User: The target is an acyl-CoA thioesterase from Chitinophagaceae.

Target sequence: MELKNSKFSTIIKVEQQHLDDVNHVNNVIYVQWMQDIASMHWNAYASDKLKDEVLWMIKRHEIDYYNQAFLHDELLMTTWTGEYSNVTWKRHYEIIRPADNKKIIVAASVWIPLDRKTQRPRRIDSELINMFA

Starting minibinder sequence: SALEEFLATLPTPEQRERFRRLFRGLLARFREARRQGERRIAVVVNGYVYDLSDPRQREAFRRAMIEAARRQLLRAEF

Modelled complex:
């Protein structure tokens, strides 16, 4: 049986500050967008209690670049959670340009939940797992 | 509909076609997600979260996208 199927999307307008010297979206900006959408997804579903208790730390990003994005492009960025262990949780991302259905990036990251007070890893328990249902 | 009314306000055929392609692409993407069994489809526009599983929120999303496009167009036209 599949894990949770909840996908979370945002629409991003490419602006001048996102571009590199050759007028493509700077590859580093995609990392910022990955962290932004993960934060939006968490904040949309996490209780105030969990927001006060949990700090998410990034362990790893993996990014495949497919097509360039340009000034004024409208992009659909989508994220969803994947496999988890006792203390790690994988997150998936994609960016497409809907106007021409071009894939821009496909990415994944591994996150570690920390206890805000102790700053030590906390267990990924049923409370965390059910939150993204 | 509200989309066609919005498109009719755009000054050029190129702008009308650009936004038509955008909205068509978004709808196609969300229809495909539903065919694949996605139970909840949430999207954020300008900081507001829309759950596209709910018909009222789908309509609010459409209005928000049209309004965002209007603001974007006004900036682009100087």
């Amino acid at each position: 049986m599949e894990l949770k199927n909840s996908k979370f999307s945002t629409i991003i307008k490419v602006e001048q500050q996102h571009l590199d010297d050759v007028n493509h979206v700077n590859n580093v900006i995609y990392v910022q967008w990955m962290q932004d959408i993960a934060s939006m997804h968490w904040n949309a579903y996490a209780s105030d209690k969990l927001k006060d208790e949990v700090l998410w730390m990034i362990k790893r990003h993996e990014i495949d670049y497919y097509n360039q994005a340009f000034l004024h492009d409208e992009l659909l960025m989508t994220t969803w959670t994947g496999e988890y262990s006792n203390v790690t949780w994988k997150r998936h991302y994609e960016i497409i340009r809907p106007a021409d259905n071009k894939k821009i990036i496909v990415a994944a990251s591994v996150w570690i939940p920390l206890d805000r007070k102790t700053q030590r890893p906390r267990r990924i328990d049923s409370e965390l797992i059910n939150m993204f249902a | 509909s509200a989309l066609e009314e919005f498109l009719a306000t755009l000054p050029t055929p190129e702008q009308r076609e650009r936004f038509r392609r955008l909205f068509r692409g978004l709808l196609a993407r969300f229809r495909e997600a539903r065919r694949q069994g996605e139970r909840r489809i949430a999207v954020v526009v300008n900081g507001y979260v829309y759950d596209l599983s709910d018909p009222r929120q789908r309509e609010a999303f459409r209005r928000a996208m049209i309004e965002a496009a209007r603001r974007q167009l006004l900036r682009a036209e100087f």

Reply: All structures and binding outcomes here are computed predictions, not measurements.

User: What does R18Y do to the binder?

Reply: It is predicted to improve binding greatly, and becomes the reference, the design that later steps build on. R18, in helix 2, has no stable contact with the target, whereas tyrosine lies against target E74, plausibly because its ring offers a broad, rigid surface. Binder F30 also reaches target S9, while binder V44 loses a backbone hydrogen bond to target T10.

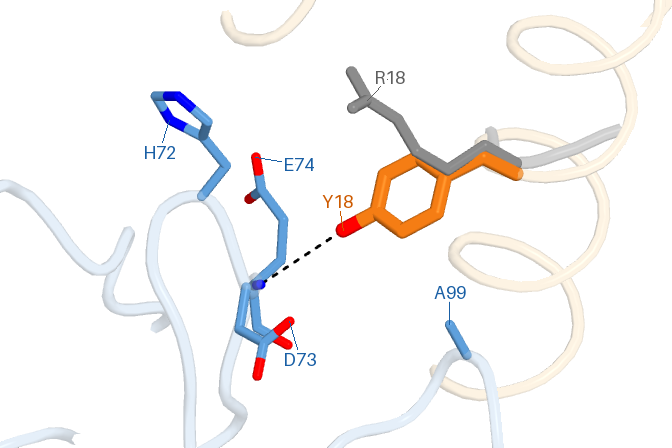
R18Y near target H72, D73, E74 and A99, with the old side chain gray, the new one orange and target residues blue. Here and below, any dashes link polar atoms that lie close in one sampled model; the discussion ignores those that don't recur across predictions.

User: What about L26I, further along helix 2?

Reply: Predicted binding improves, so I26 joins the reference. Leucine touches target I11, L76 and P98, while isoleucine keeps only P98. Both suit this hydrophobic patch, and the contacts do not explain the gain.

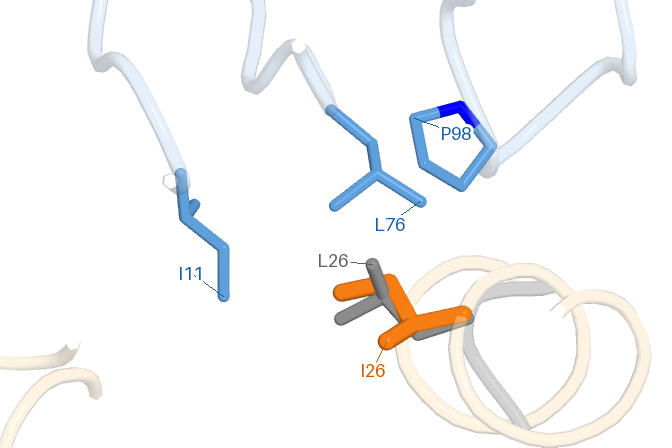
L26I with target I11, L76 and P98.

User: How does A42P fare?

Reply: This replacement is predicted to impair binding and is dropped. A42, in strand 1, makes backbone hydrogen bonds with target K7 and S9 and touches F8. Proline keeps the S9 bond and rests against target K7, F8 and Y45, but has no amide hydrogen to donate. The backbone bonds from binder positions 40 and 42 to K7 disappear, along with binder E38's salt bridge to it. That frayed pairing probably outweighs binder V44's new contacts with target T10 and I11.

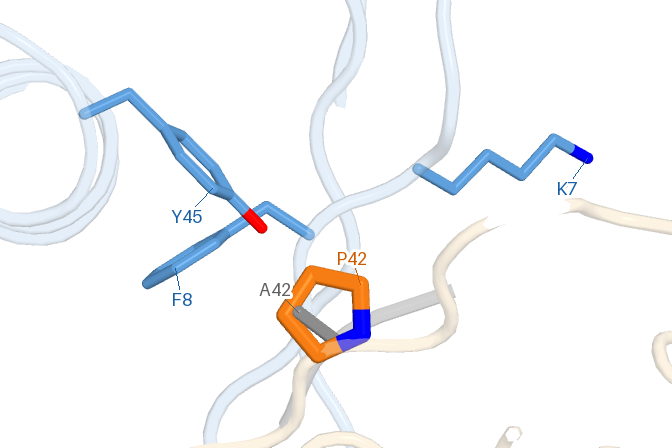
A42P with target K7, F8 and Y45.

User: What happens with I26N?

Reply: Binding is predicted to be severely impaired, so I26 stays. Isoleucine sits against target P98, but the asparagine variant has no reliable placement on the target. A polar amide is probably a poor match for a patch that accepts leucine and isoleucine.

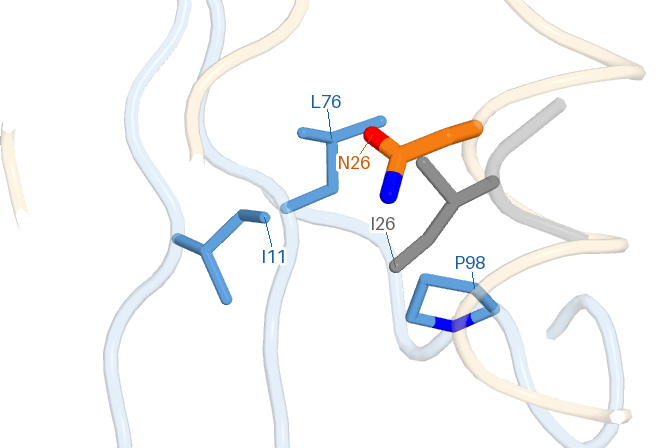
I26N overlaid on the reference pose, with target I11, L76 and P98.

User: And F30P?

Reply: It is predicted to impair binding heavily and is not kept. F30 reaches from helix 2 to target S9 and L76; with proline, the position of the binder becomes uncertain. Proline removes the aromatic surface and tends to break helices, and either could be responsible.

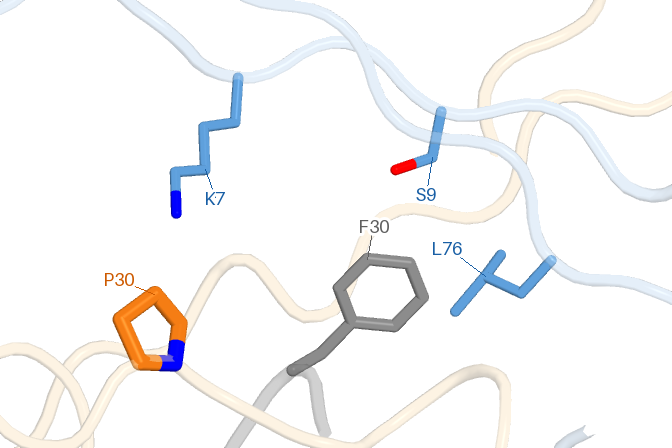
F30P overlaid on the reference pose, with target K7, S9 and L76.

User: What is the effect of V43D in strand 1?

Reply: A large impairment of binding is predicted, and the reference stands. Valine lies against target S9, while aspartate yields no dependable model of the complex. Aspartate favors strands far less, and partly burying its charge is likely costly.

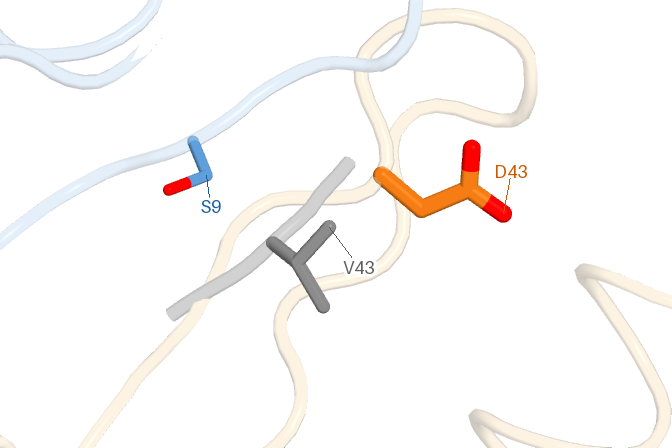
V43D overlaid on the reference pose, with target S9.

User: What if L22A and E38D come together?

Reply: The pair is predicted to impair binding, so neither is adopted. In helix 2, L22 contacts target E74 and P98, whereas alanine touches only A99. In the loop, D38 preserves E38's salt bridge with target K7. Binder Y18 gains a hydrogen bond to the target E74 backbone, and binder I26 reaches target I11. Losing leucine's bulk is a plausible cause, though this step cannot separate the replacements.

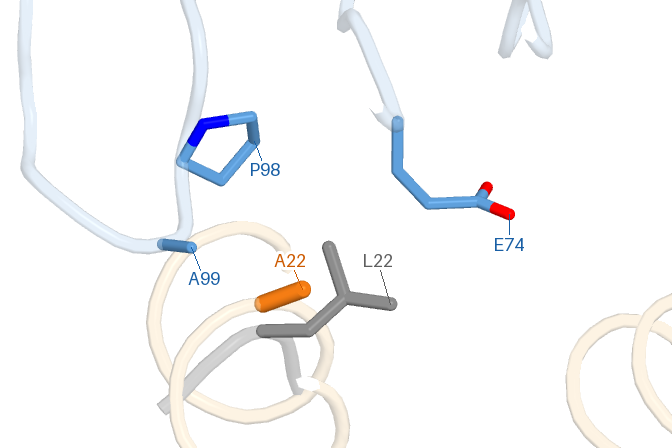
L22A with target E74, P98 and A99.

User: How about V43Y?

Reply: Tyrosine here is predicted to impair binding sharply, so valine remains. Y43 keeps the contact with target S9 and adds L76, but binder F30 loses both, and binder F61 loses target I11. Binder Y18 and I26 do pick up target E74 and I11, respectively. The large ring seems to displace neighbors that valine leaves room for.

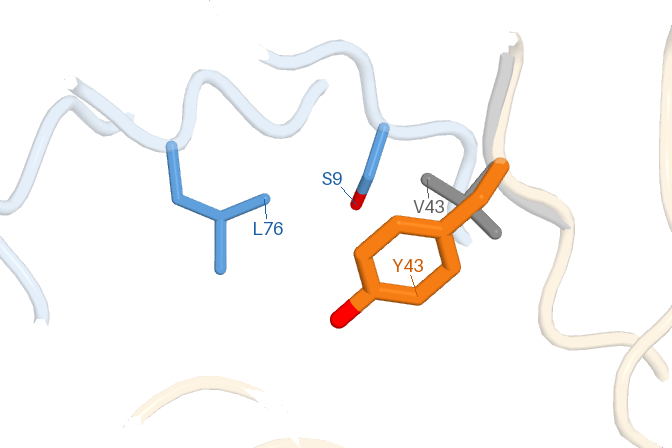
V43Y with target S9 and L76.

User: What does G25A do?

Reply: It is predicted to impair binding greatly and is set aside. G25, in helix 2, only grazes target P98. Alanine presses against it, and binder R21 loses its contact with target A99. Although alanine usually favors helices, even a methyl group may prevent a close approach to this target loop.

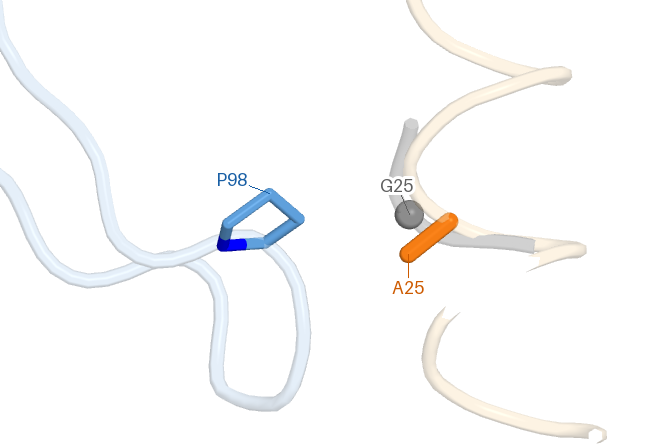
G25A with target P98.

User: And Y18H with A42L?

Reply: Together they are predicted to impair binding, leaving the reference unchanged. Y18, which in the current reference rests on target A99, gives way to a histidine with no lasting contact. L42 retains the backbone bonds to target K7 and S9 and the contact with F8, and adds Y45. The lost tyrosine contact may be the cost, but neither replacement is tested alone.

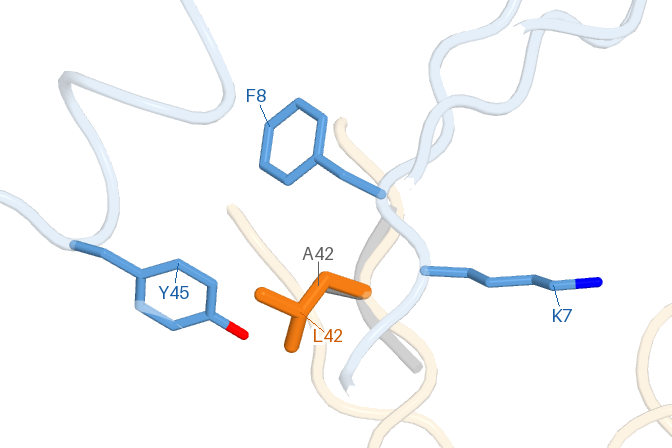
A42L with target K7, F8 and Y45.

User: What comes of R29L plus F30W?

Reply: Predicted binding is strongly impaired, and both are discarded. R29, in helix 2, lies across target L76 and I96 and forms a salt bridge with E94, while F30 contacts target S9 and L76. The variant cannot be placed with confidence. Leucine cannot make the salt bridge and tryptophan may be too large, but their individual effects are unknown.

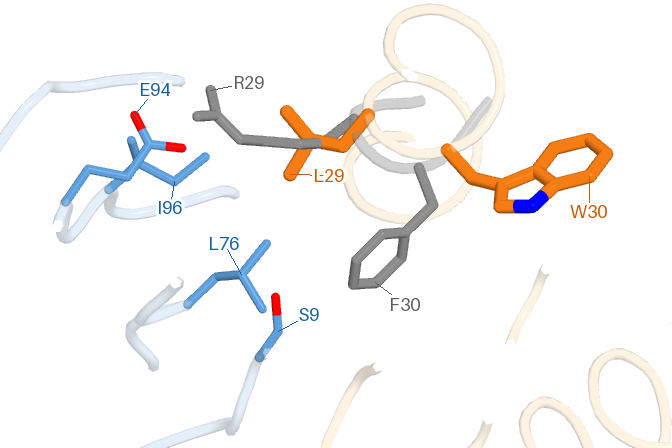
R29L and F30W overlaid on the reference pose, with target S9, L76, E94 and I96.

User: What does E38D do by itself?

Reply: Binding is predicted to stay about the same, so the reference keeps E38. The shorter acid maintains the salt bridge with target K7 and also touches K4. This points to L22A as the likely cause of the earlier pair's decline.

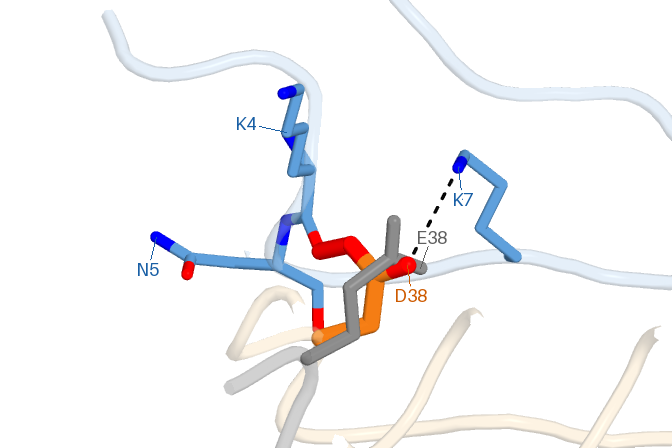
E38D with target K4, N5 and K7.

User: How does I41D turn out?

Reply: It is predicted to impair binding markedly and is not carried forward. Both side chains at this strand 1 position merely brush target K7, and binder Q72 loses a hydrogen bond to target E74. These contacts hardly explain so large an effect. Isoleucine may support the binder's own fold in a way a charged residue cannot.

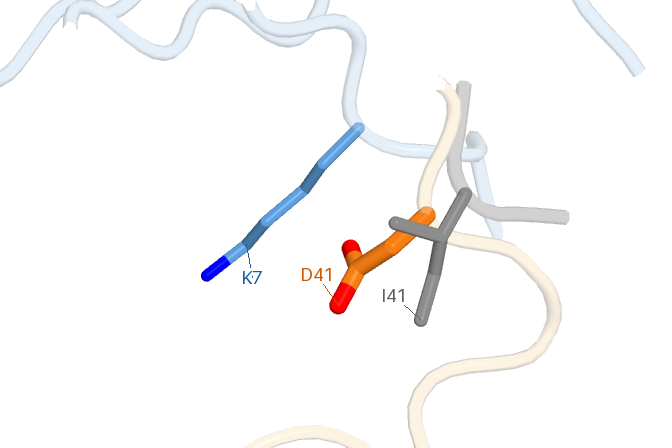
I41D with target K7.

User: What about A33F with E38Q?

Reply: This combination is predicted to improve binding, and both enter the reference. A33, in helix 2, has no consistent target contact, but phenylalanine reaches target K7 and T78. Q38 gives up the salt bridge with K7 yet still touches it, and adds contact with target N5 and a hydrogen bond to the S6 backbone. The ring may fill unused space while the amide suits the target loop, though neither can be credited separately.

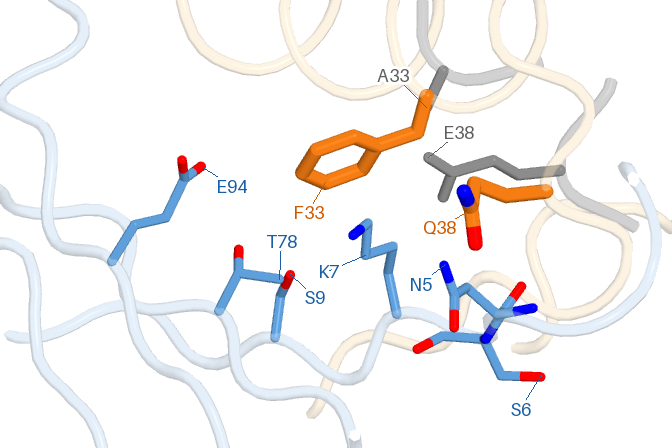
A33F and E38Q with target N5, S6, K7, S9, T78 and E94.

User: And R39K with R40H?

Reply: Little change in binding is predicted, and both arginines stay. Lysine loses the contact that loop residue R39 makes with target L3. In strand 1, histidine loses R40's contacts with target S6 and Y45 and its hydrogen bond to the M131 backbone, but retains the backbone pairing with K7. Binder F33 gains target E94, and binder Q38 settles against target S6. Either these compensate or the arginine side chains contribute little.

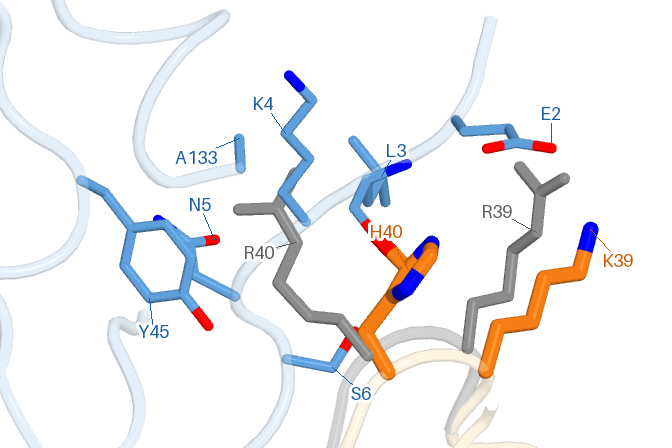
R39K and R40H with target E2, L3, K4, N5, S6, Y45 and A133.

User: What does Q72A do in helix 3?

Reply: It is predicted to leave binding essentially unchanged, so Q72 is retained. Glutamine touches and hydrogen bonds to target K13, while alanine makes no persistent contact. That bond may be worth little because water can serve both partners equally well.

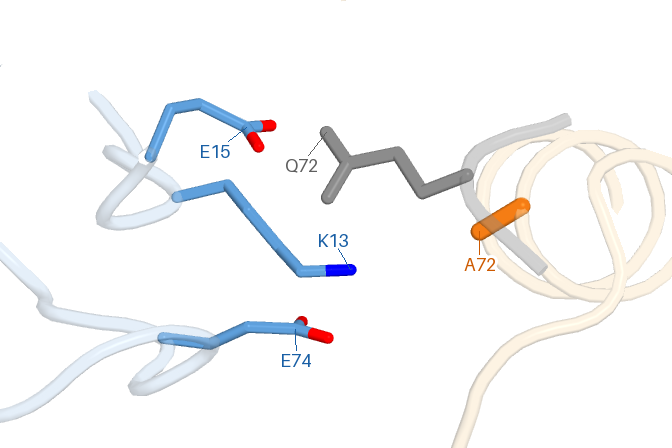
Q72A with target K13, E15 and E74.

User: What does A42P do in the current reference?

Reply: It is again predicted to impair binding, and alanine stays. Proline touches target K7 and F8 and keeps the S9 backbone bond, but binder positions 40 and 42 lose their backbone bonds to K7, and R40 leaves target S6. Binder Q36 and Q38 form new hydrogen bonds to K7, and binder V44 reaches target T10, apparently without making up for the broken pairing.

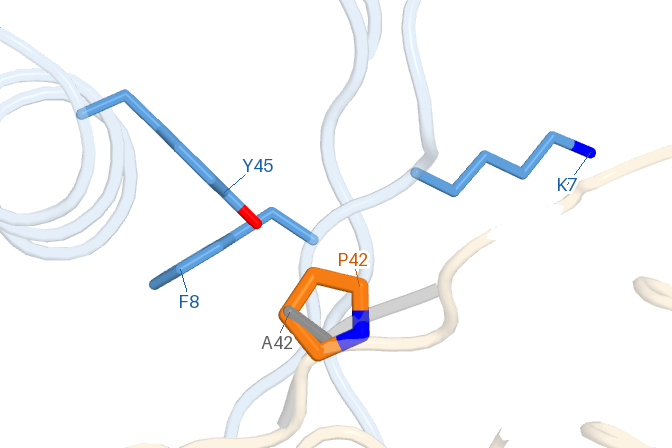
A42P with target K7, F8 and Y45.

User: Which design is best overall?

Reply: The one carrying R18Y, L26I, A33F and E38Q. It has a confidently modelled interface and is predicted to bind far better than the starting design.

Its sequence is: SALEEFLATLPTPEQREYFRRLFRGILARFREFRRQGQRRIAVVVNGYVYDLSDPRQREAFRRAMIEAARRQLLRAEF

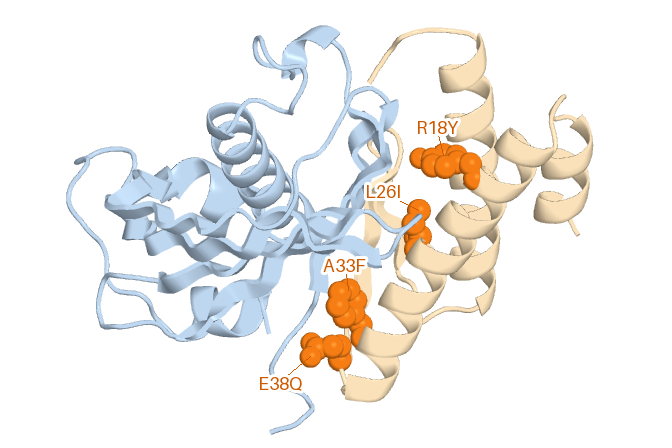
The final complex, with the target pale blue, the binder pale orange and side chains that differ from the start as orange spheres.

User: What does this target want from a binder?

Reply: The predictions favor a strand paired with target K7 to S9, through the backbone of binder positions 40, 42 and 44. Proline at 42 is best avoided. Compact valine suits 43 better than aspartate or tyrosine, and isoleucine suits 41 better than aspartate.

Alongside the strand, they favor a largely hydrophobic face on binder helix 2: tyrosine at 18 near target E74 and A99, leucine at 22 and isoleucine at 26 against target P98, and glycine at 25 to leave room. Polar asparagine at 26 is disfavored. Binder F30 covers target S9 and L76, with R29 bridging to target E94; proline at 30, or leucine and tryptophan together at 29 and 30, fare poorly. Phenylalanine at 33 with glutamine at 38 extends the interface around target K7.

Binder F61 and M65 cover target I11 but are untested, while the side chains at 39, 40 and 72 appear more forgiving. Overall, the predictions favor intact backbone pairing and well-fitted side chains over simply adding contacts.